# Tuning a minibinder against a bacterial DUF86 domain-containing protein

Target, a DUF86 domain-containing protein: MSRRDDRVFLLHMRDAAQQAAAMVSGRTRADLDSDAILMLALTRALEIVGEASKNVSQGFRDRHPELPWQDIAGLRNRLIHEYFNVNLDLLWQIATEDAPMLERQINAVLLSLLGPASPGTAEA

Starting binder: MTKEQRQIMLEFAWQALEDLMIEFEERRRGADDEDDDDDDDGPLTPEEYEDFMKQFPSMLKKFFDLLKEDEEESQ

Predicted structure:
């Protein structure tokens, strides 16, 4: 899998994590008990993070062990149990703490790939 | 909640509701499908069916109530 493909999936992960964090801004843990729509939206955003991470190549993942790839890939299964049964404490923790951290970590990785990718860089 | 945050939430919630409905219908049709199958992925259990019928309409109503509130704010 090419480096360009890995970068696309990192962008998907970062964007979905950013959107999950944005949705909980100004909210409380109690909102997850009373707002089923917020709960559904958060689980979907985090599911996208996990699914996108599975498309990142193993070589890339091996070069970036600072990202918690196994935890990210397992997000859906850790959050959603067969029915509408969602682990709300974990969902809250991930949306409020882990997603912003992941966004920052991915941005740092992307900067190492995208920011210094200047137009004059010789392919060699 | 800002207007942008609300729009993001509604978009993701709809995707979640759509996926749930599709998965439910696939499992329900699989239970009624008389094609030869050894697949234990199988029919909905009575408990799963009851849980879905209890919760999904309520969530869908909440979703459309939020859409209605968004429309009223735009007046």
């Amino acid at each position: 899998m090419s480096r360009r493909d890995d970068r696309v999936f990192l962008l998907h992960m970062r964007d979905a994590a950013q959107q999950a964090a944005a949705m909980v801004s100004g909210r409380t843990r109690a909102d997850l008990d009373s707002d089923a729509i917020l709960m559904l939206a958060l689980t979907r955003a985090l599911e996208i993070v996990g699914e996108a991470s599975k498309n990142v190549s193993q070589g890339f993942r091996d070069r970036h062990p600072e990202l918690p790839w196994q935890d990210i890939a397992g997000l859906r299964n850790r959050l959603i149990h067969e029915y509408f049964n969602v682990n709300l404490d974990l969902l809250w923790q991930i949306a409020t703490e882990d997603a912003p951290m992941l966004e920052r970590q991915i941005n740092a990785v992307l900067l190492s790939l995208l920011g210094p990718a200047s137009p004059g860089t010789a392919e060699a | 909640m800002t207007k942008e945050q609300r729009q993001i939430m509604l978009e993701f919630a709809w995707q979640a509701l759509e996926d749930l409905m599709i998965e439910f219908e696939e499992r329900r049709r699989g239970a009624d499908d008389e094609d030869d199958d050894d697949d234990d992925d199988g029919p909905l259990t009575p408990e799963e069916y009851e849980d879905f019928m209890k919760q999904f309409p309520s969530m869908l109503k909440k979703f459309f109530d939020l859409l209605k509130e968004d429309e009223e704010e735009s007046q």

The structures and outcomes below are all computed predictions, and none has been tested experimentally.

## Contacts with the target's helices and F84 loop

The first variant, F12Y with F52Y, is predicted to roughly match the starting design, which stays the current lead. In the binder's first helix, Y12 lies against target Q19, M23, A41, R44, A45 and I48, just as F12 does. In the second helix, Y52 still meets target F84. Both hydroxyls seem tolerated here, although a few contacts near the binder's N-terminus shift or drop out.

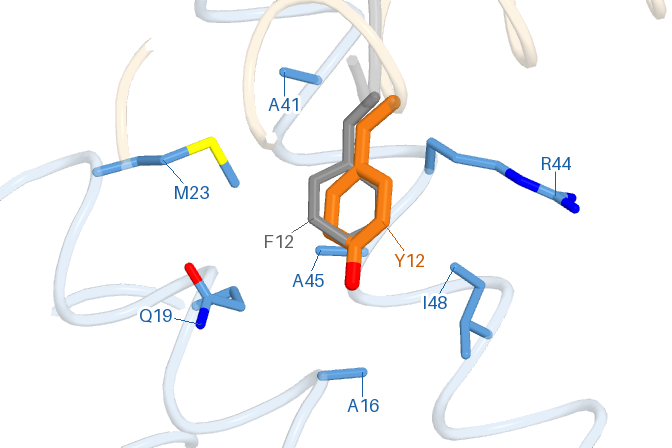
F12Y, with the old side chain gray, the new one orange and target residues including M23, R44 and I48 blue. In every panel, a dashed line is a polar contact in that particular model; the description keeps to bonds found in a majority of the models.

Next comes F52D with M59N, which is predicted to fall far behind the current lead. D52 gives up target F84 and puts a negative charge near target E82. N59 keeps target A36 but loses L40 and F84, and the binder shifts position. Lost hydrophobic packing and charge repulsion could both contribute.

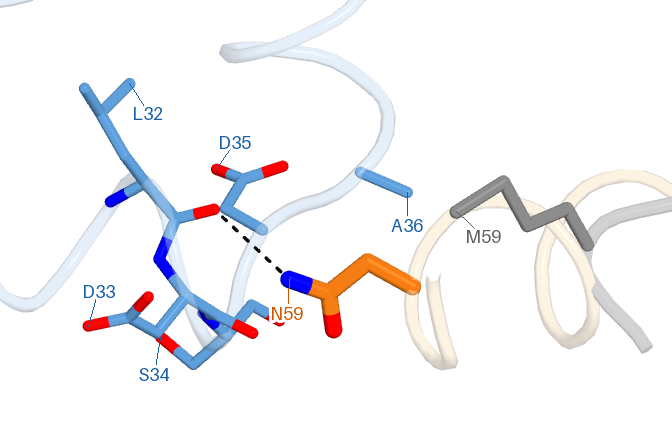
M59N near target D35 and A36, with the old binder laid onto the new pose.

Modelling E23V with F52M suggests poorer binding. Binder position 23 only grazes target R76 either way. M52 still touches target F84, but binder F56 no longer does, so a flexible methionine may support this aromatic cluster less well than a ring.

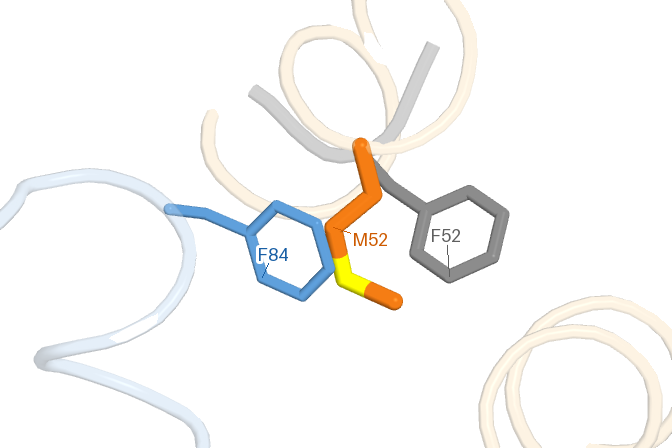
F52M beside target F84, with the old binder laid onto the new pose.

With A16K and M59Y installed, the design is expected to bind better, and it becomes the current lead. Binder A16 reaches only target L40, whereas K16 also lies along R44 and E47 and forms a salt bridge with E47, despite the positive R76 nearby. Y59 keeps the methionine's contacts with target A36, L40 and F84 and adds M39. Both larger side chains cover more surface, so either could account for the gain.

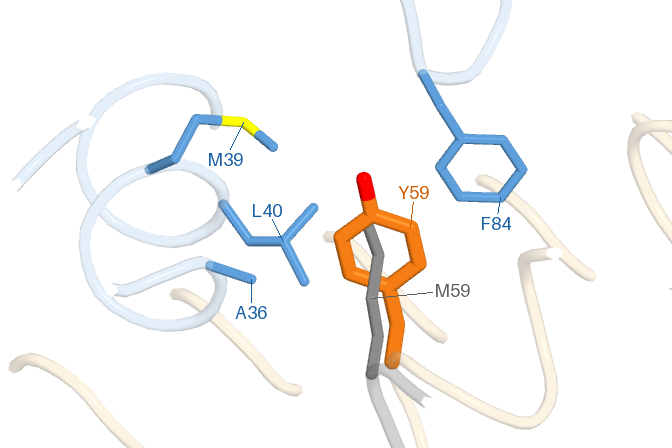
M59Y among target A36, M39, L40 and F84.

## The target surface around M23 and A41

Against the new lead, F12G with A13K is predicted to do far worse. No reliable bound arrangement emerges, so only the old contacts offer clues. Glycine removes the ring that spans the target's helical surface, while lysine puts a long, charged chain where binder A13 sits against target A41.

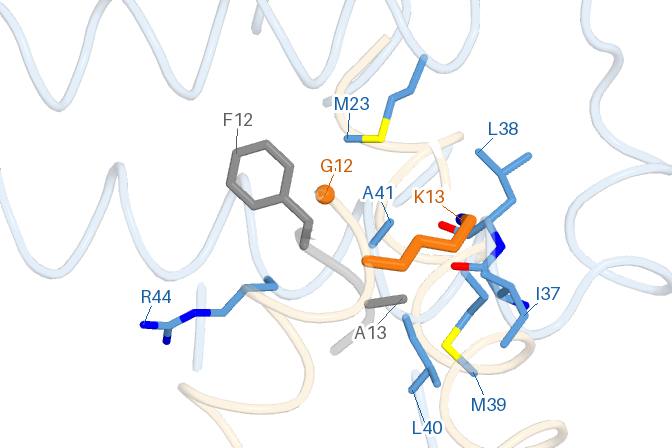
F12G and A13K near target M23, A41 and R44, with the variant laid onto the earlier design's pose.

The variant carrying F12R and F56M also falls far short in predicted binding, and it cannot be placed on the target with confidence. Arginine probably suits the largely nonpolar F12 site poorly, especially with target R44 bordering it. F56M meanwhile removes an aromatic partner of target F84.

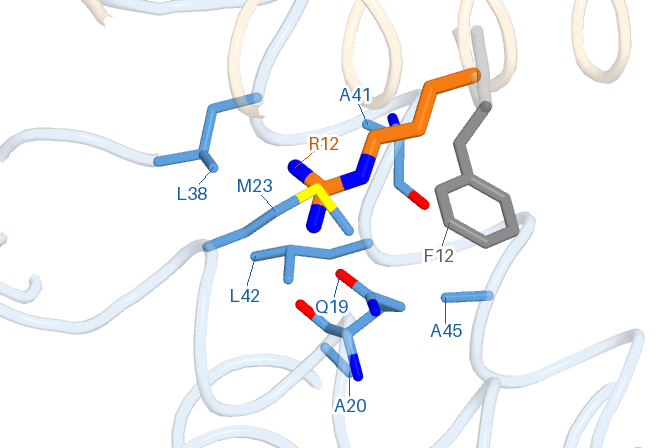
F12R near target M23, A41 and A45, with the variant laid onto the earlier design's pose.

The prediction for I8N with Q55S points to weaker binding. N8 gains a hydrogen bond to target Q19 but loses the isoleucine's contact with M23, while S55 still touches target F84. Binder M9 also loses target I37, and binder K16 loses target R44. The new hydrogen bond apparently does not repay the lost packing.

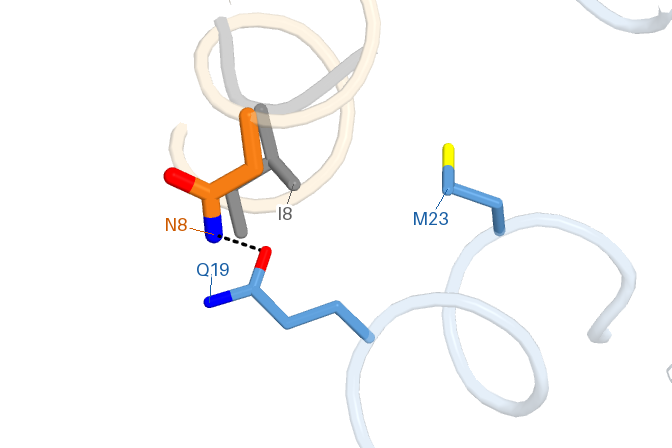
I8N beside target Q19 and M23.

With F12H and K62Y in place, the design is expected to be a far inferior binder. No dependable complex is found. Histidine keeps a ring, but a smaller, more polar one that may fill the F12 site badly. Replacing K62, which rests on target I37, could also matter.

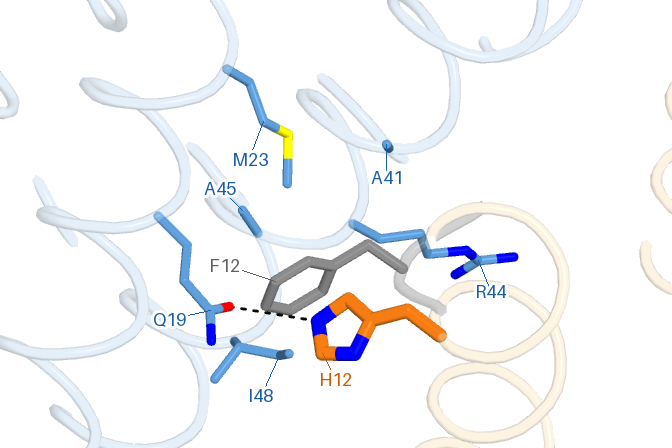
F12H with target Q19, M23, A41, R44, A45 and I48.

## The binder's first helix and connecting loop

R27F with D32R is predicted to underperform the current lead. Binder R27 hydrogen-bonds to target Y83, whereas F27 cannot and only brushes it. Binder F56 also loses target F84. Loop position 32 has no lasting target contact before or after, which makes R27F the likelier cause, though the charge reversal could act indirectly.

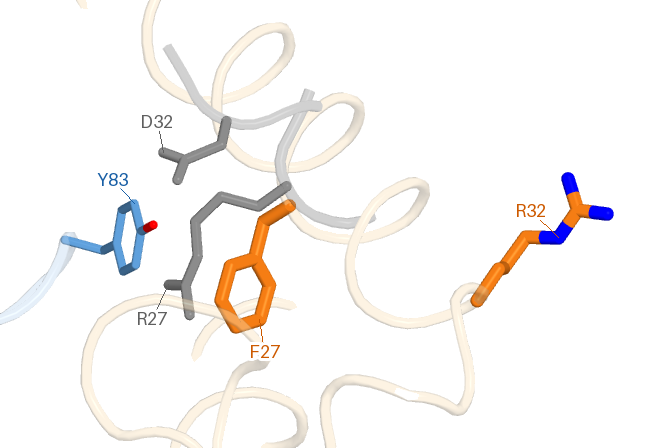
R27F and D32R with target Y83.

The next variant carries A13F and F24L, and its modelled binding trails the current lead by a wide margin, with no trustworthy pose. Binder A13 sits against target A41, where a phenyl ring may simply not fit. F24 has only a glancing contact with target Y83, but its replacement cannot be cleared of blame.

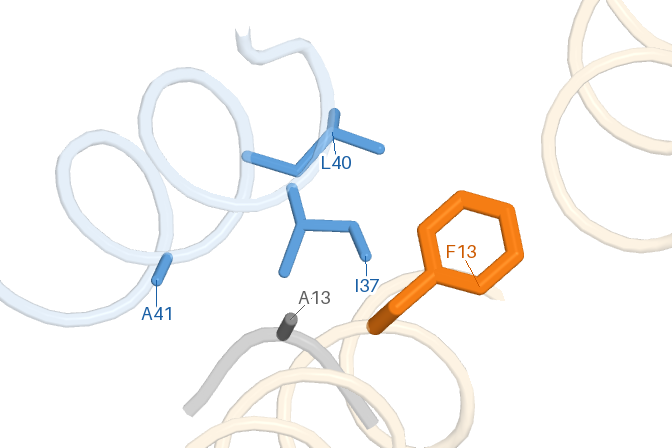
A13F with target I37, L40 and A41.

Modelling E23N with D37P suggests better binding, and both mutations join the current lead. Binder E23 by now forms a salt bridge with target R76 and leans on Y83. N23 gives up that bridge, stays against Y83 and adds a hydrogen bond to it, while binder A13 loses target A41. The short, neutral amide may suit the tyrosine better. Position 37 has no steady target contact either way, but proline could help by stiffening the loop.

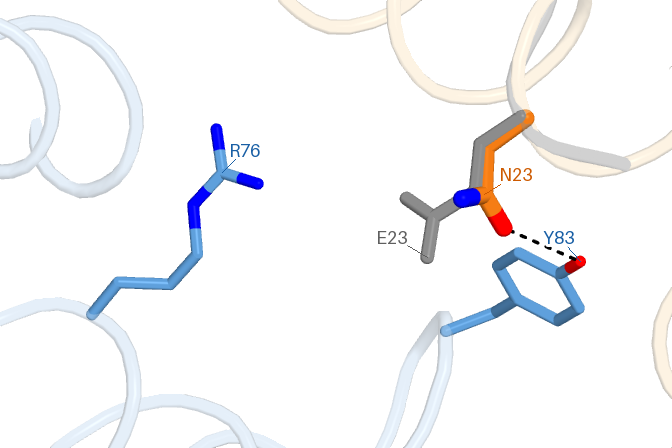
E23N with target R76 and Y83.

## Binder F12 and F52, and the target's Y83–F84 pair

With F12L and F52Y installed, the design is expected to bind less well. L12 keeps target M23, A41, R44 and A45 but misses Q19 and I48. Binder Q5 loses its hydrogen bonds to the target backbone, and I8 loses target M23. F52 touches both target Y83 and F84 in this lead, whereas Y52 keeps only Y83. Thinner packing at either site could explain the drop.

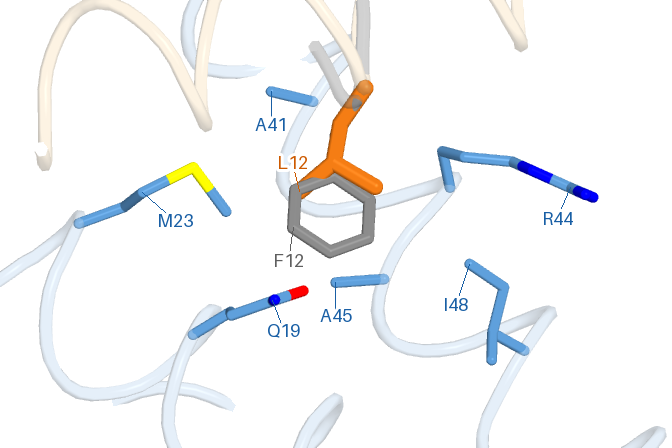
F12L among target Q19, M23, A41, R44, A45 and I48.

Set against the current lead, D40Q with F52Y is predicted to do worse. Loop position 40 makes no persistent target contact in either form, and Y52 keeps both target Y83 and F84. Target R44 gains a hydrogen bond from binder Q15 and loses its packing with K16. These contacts offer no clear explanation.

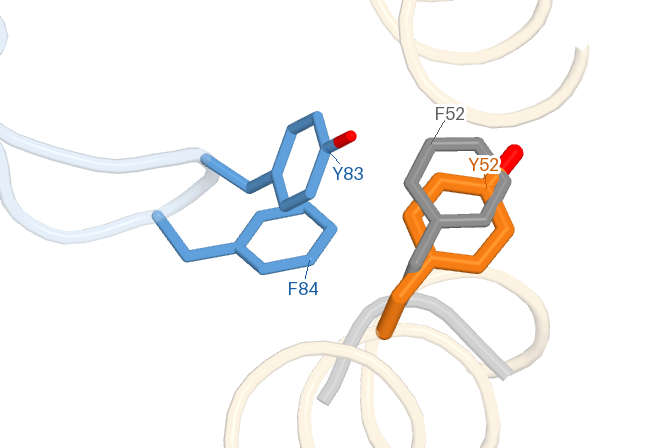
F52Y beside target Y83 and F84.

The variant carrying N23D and F52Y also lags in computed binding. D23 retains the hydrogen bond and packing with target Y83, and Y52 meets both target rings, so the contacts do not explain the result. F52Y is common to three setbacks on this lead, hinting that its hydroxyl has a cost. However, it never appears alone, and it seems harmless alongside F12Y in the starting design.

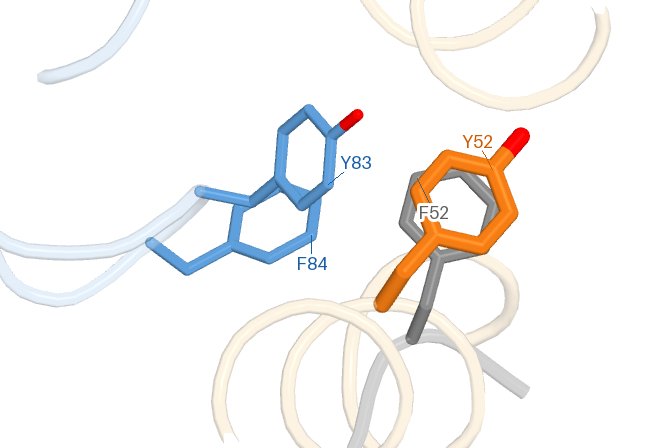
F52Y with target Y83 and F84, in the variant that also carries N23D.

## From target A22 across to E47

The prediction for Q5E with F12L indicates poorer binding. Binder Q5 hydrogen-bonds to the backbone of target A22 and S25, while E5, lacking the amide donor, hardly reaches A22. L12 again misses target Q19 and I48, and binder I8 again loses M23. The Q5 bonds also vanish in the earlier F12L variant, so glutamate may not be solely responsible for their loss.

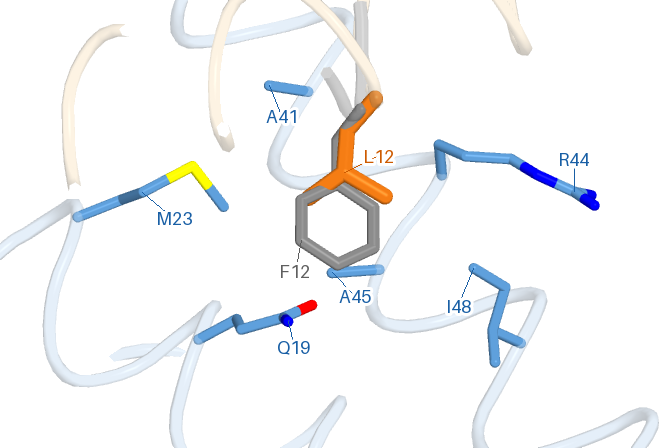
F12L with target Q19, M23, R44 and I48, in the variant that also carries Q5E.

With K16R and Q55I installed, the design is expected to be a weaker binder. R16 keeps target L40 and picks up T43 and a hydrogen bond to the Y83 backbone. It gives up R44 and the E47 salt bridge, however, and sits near the positive R76. I55 still touches target F84, while binder Q5 loses its backbone bonds and I8 loses target M23. Keeping the charge seems insufficient when the side chain points elsewhere, though Q55I may contribute too.

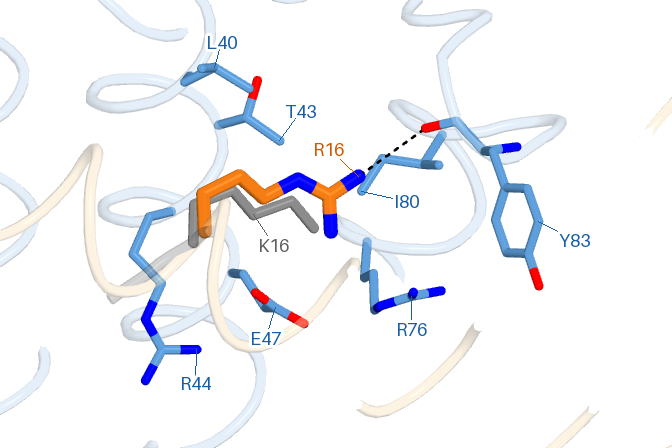
K16R among target L40, T43, R44, E47, R76 and Y83.

## The whole interface

The best design carries A16K, E23N, D37P and M59Y. It is predicted to bind far better than the start, with a confidently modelled interface.

Final binder: MTKEQRQIMLEFAWQKLEDLMINFEERRRGADDEDDPDDDDGPLTPEEYEDFMKQFPSYLKKFFDLLKEDEEESQ

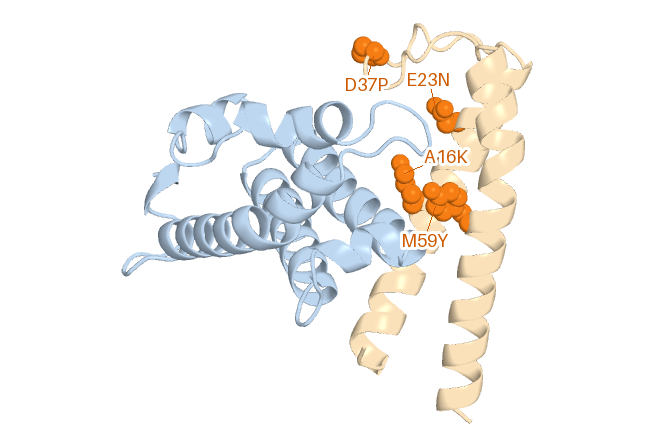
The final complex, with the target pale blue, the binder pale orange and side chains that differ from the start as orange spheres.

The predictions favor a binder that covers two hydrophobic areas. On the target's helices, binder F12 spans the patch around M23, A41 and I48, supported by binder I8 and M9 and a small alanine at 13. At the target's Y83–F84 loop, they favor phenylalanine at binder positions 52 and 56, with Y59 linking target F84 to A36, M39 and L40.

Around that packing, the favored polar residues are binder K16 paired with target E47, Q5 bonding to the target backbone, and N23 and R27 bonding to target Y83. Proline at binder position 37 may help indirectly.

The predictions argue against smaller or charged residues at binder position 12, bulk at 13, and short polar residues at 8, 52 or 59. Even conservative swaps such as K16R and F52Y deserve caution. Since every variant changes two residues, each of these single-position preferences remains an inference.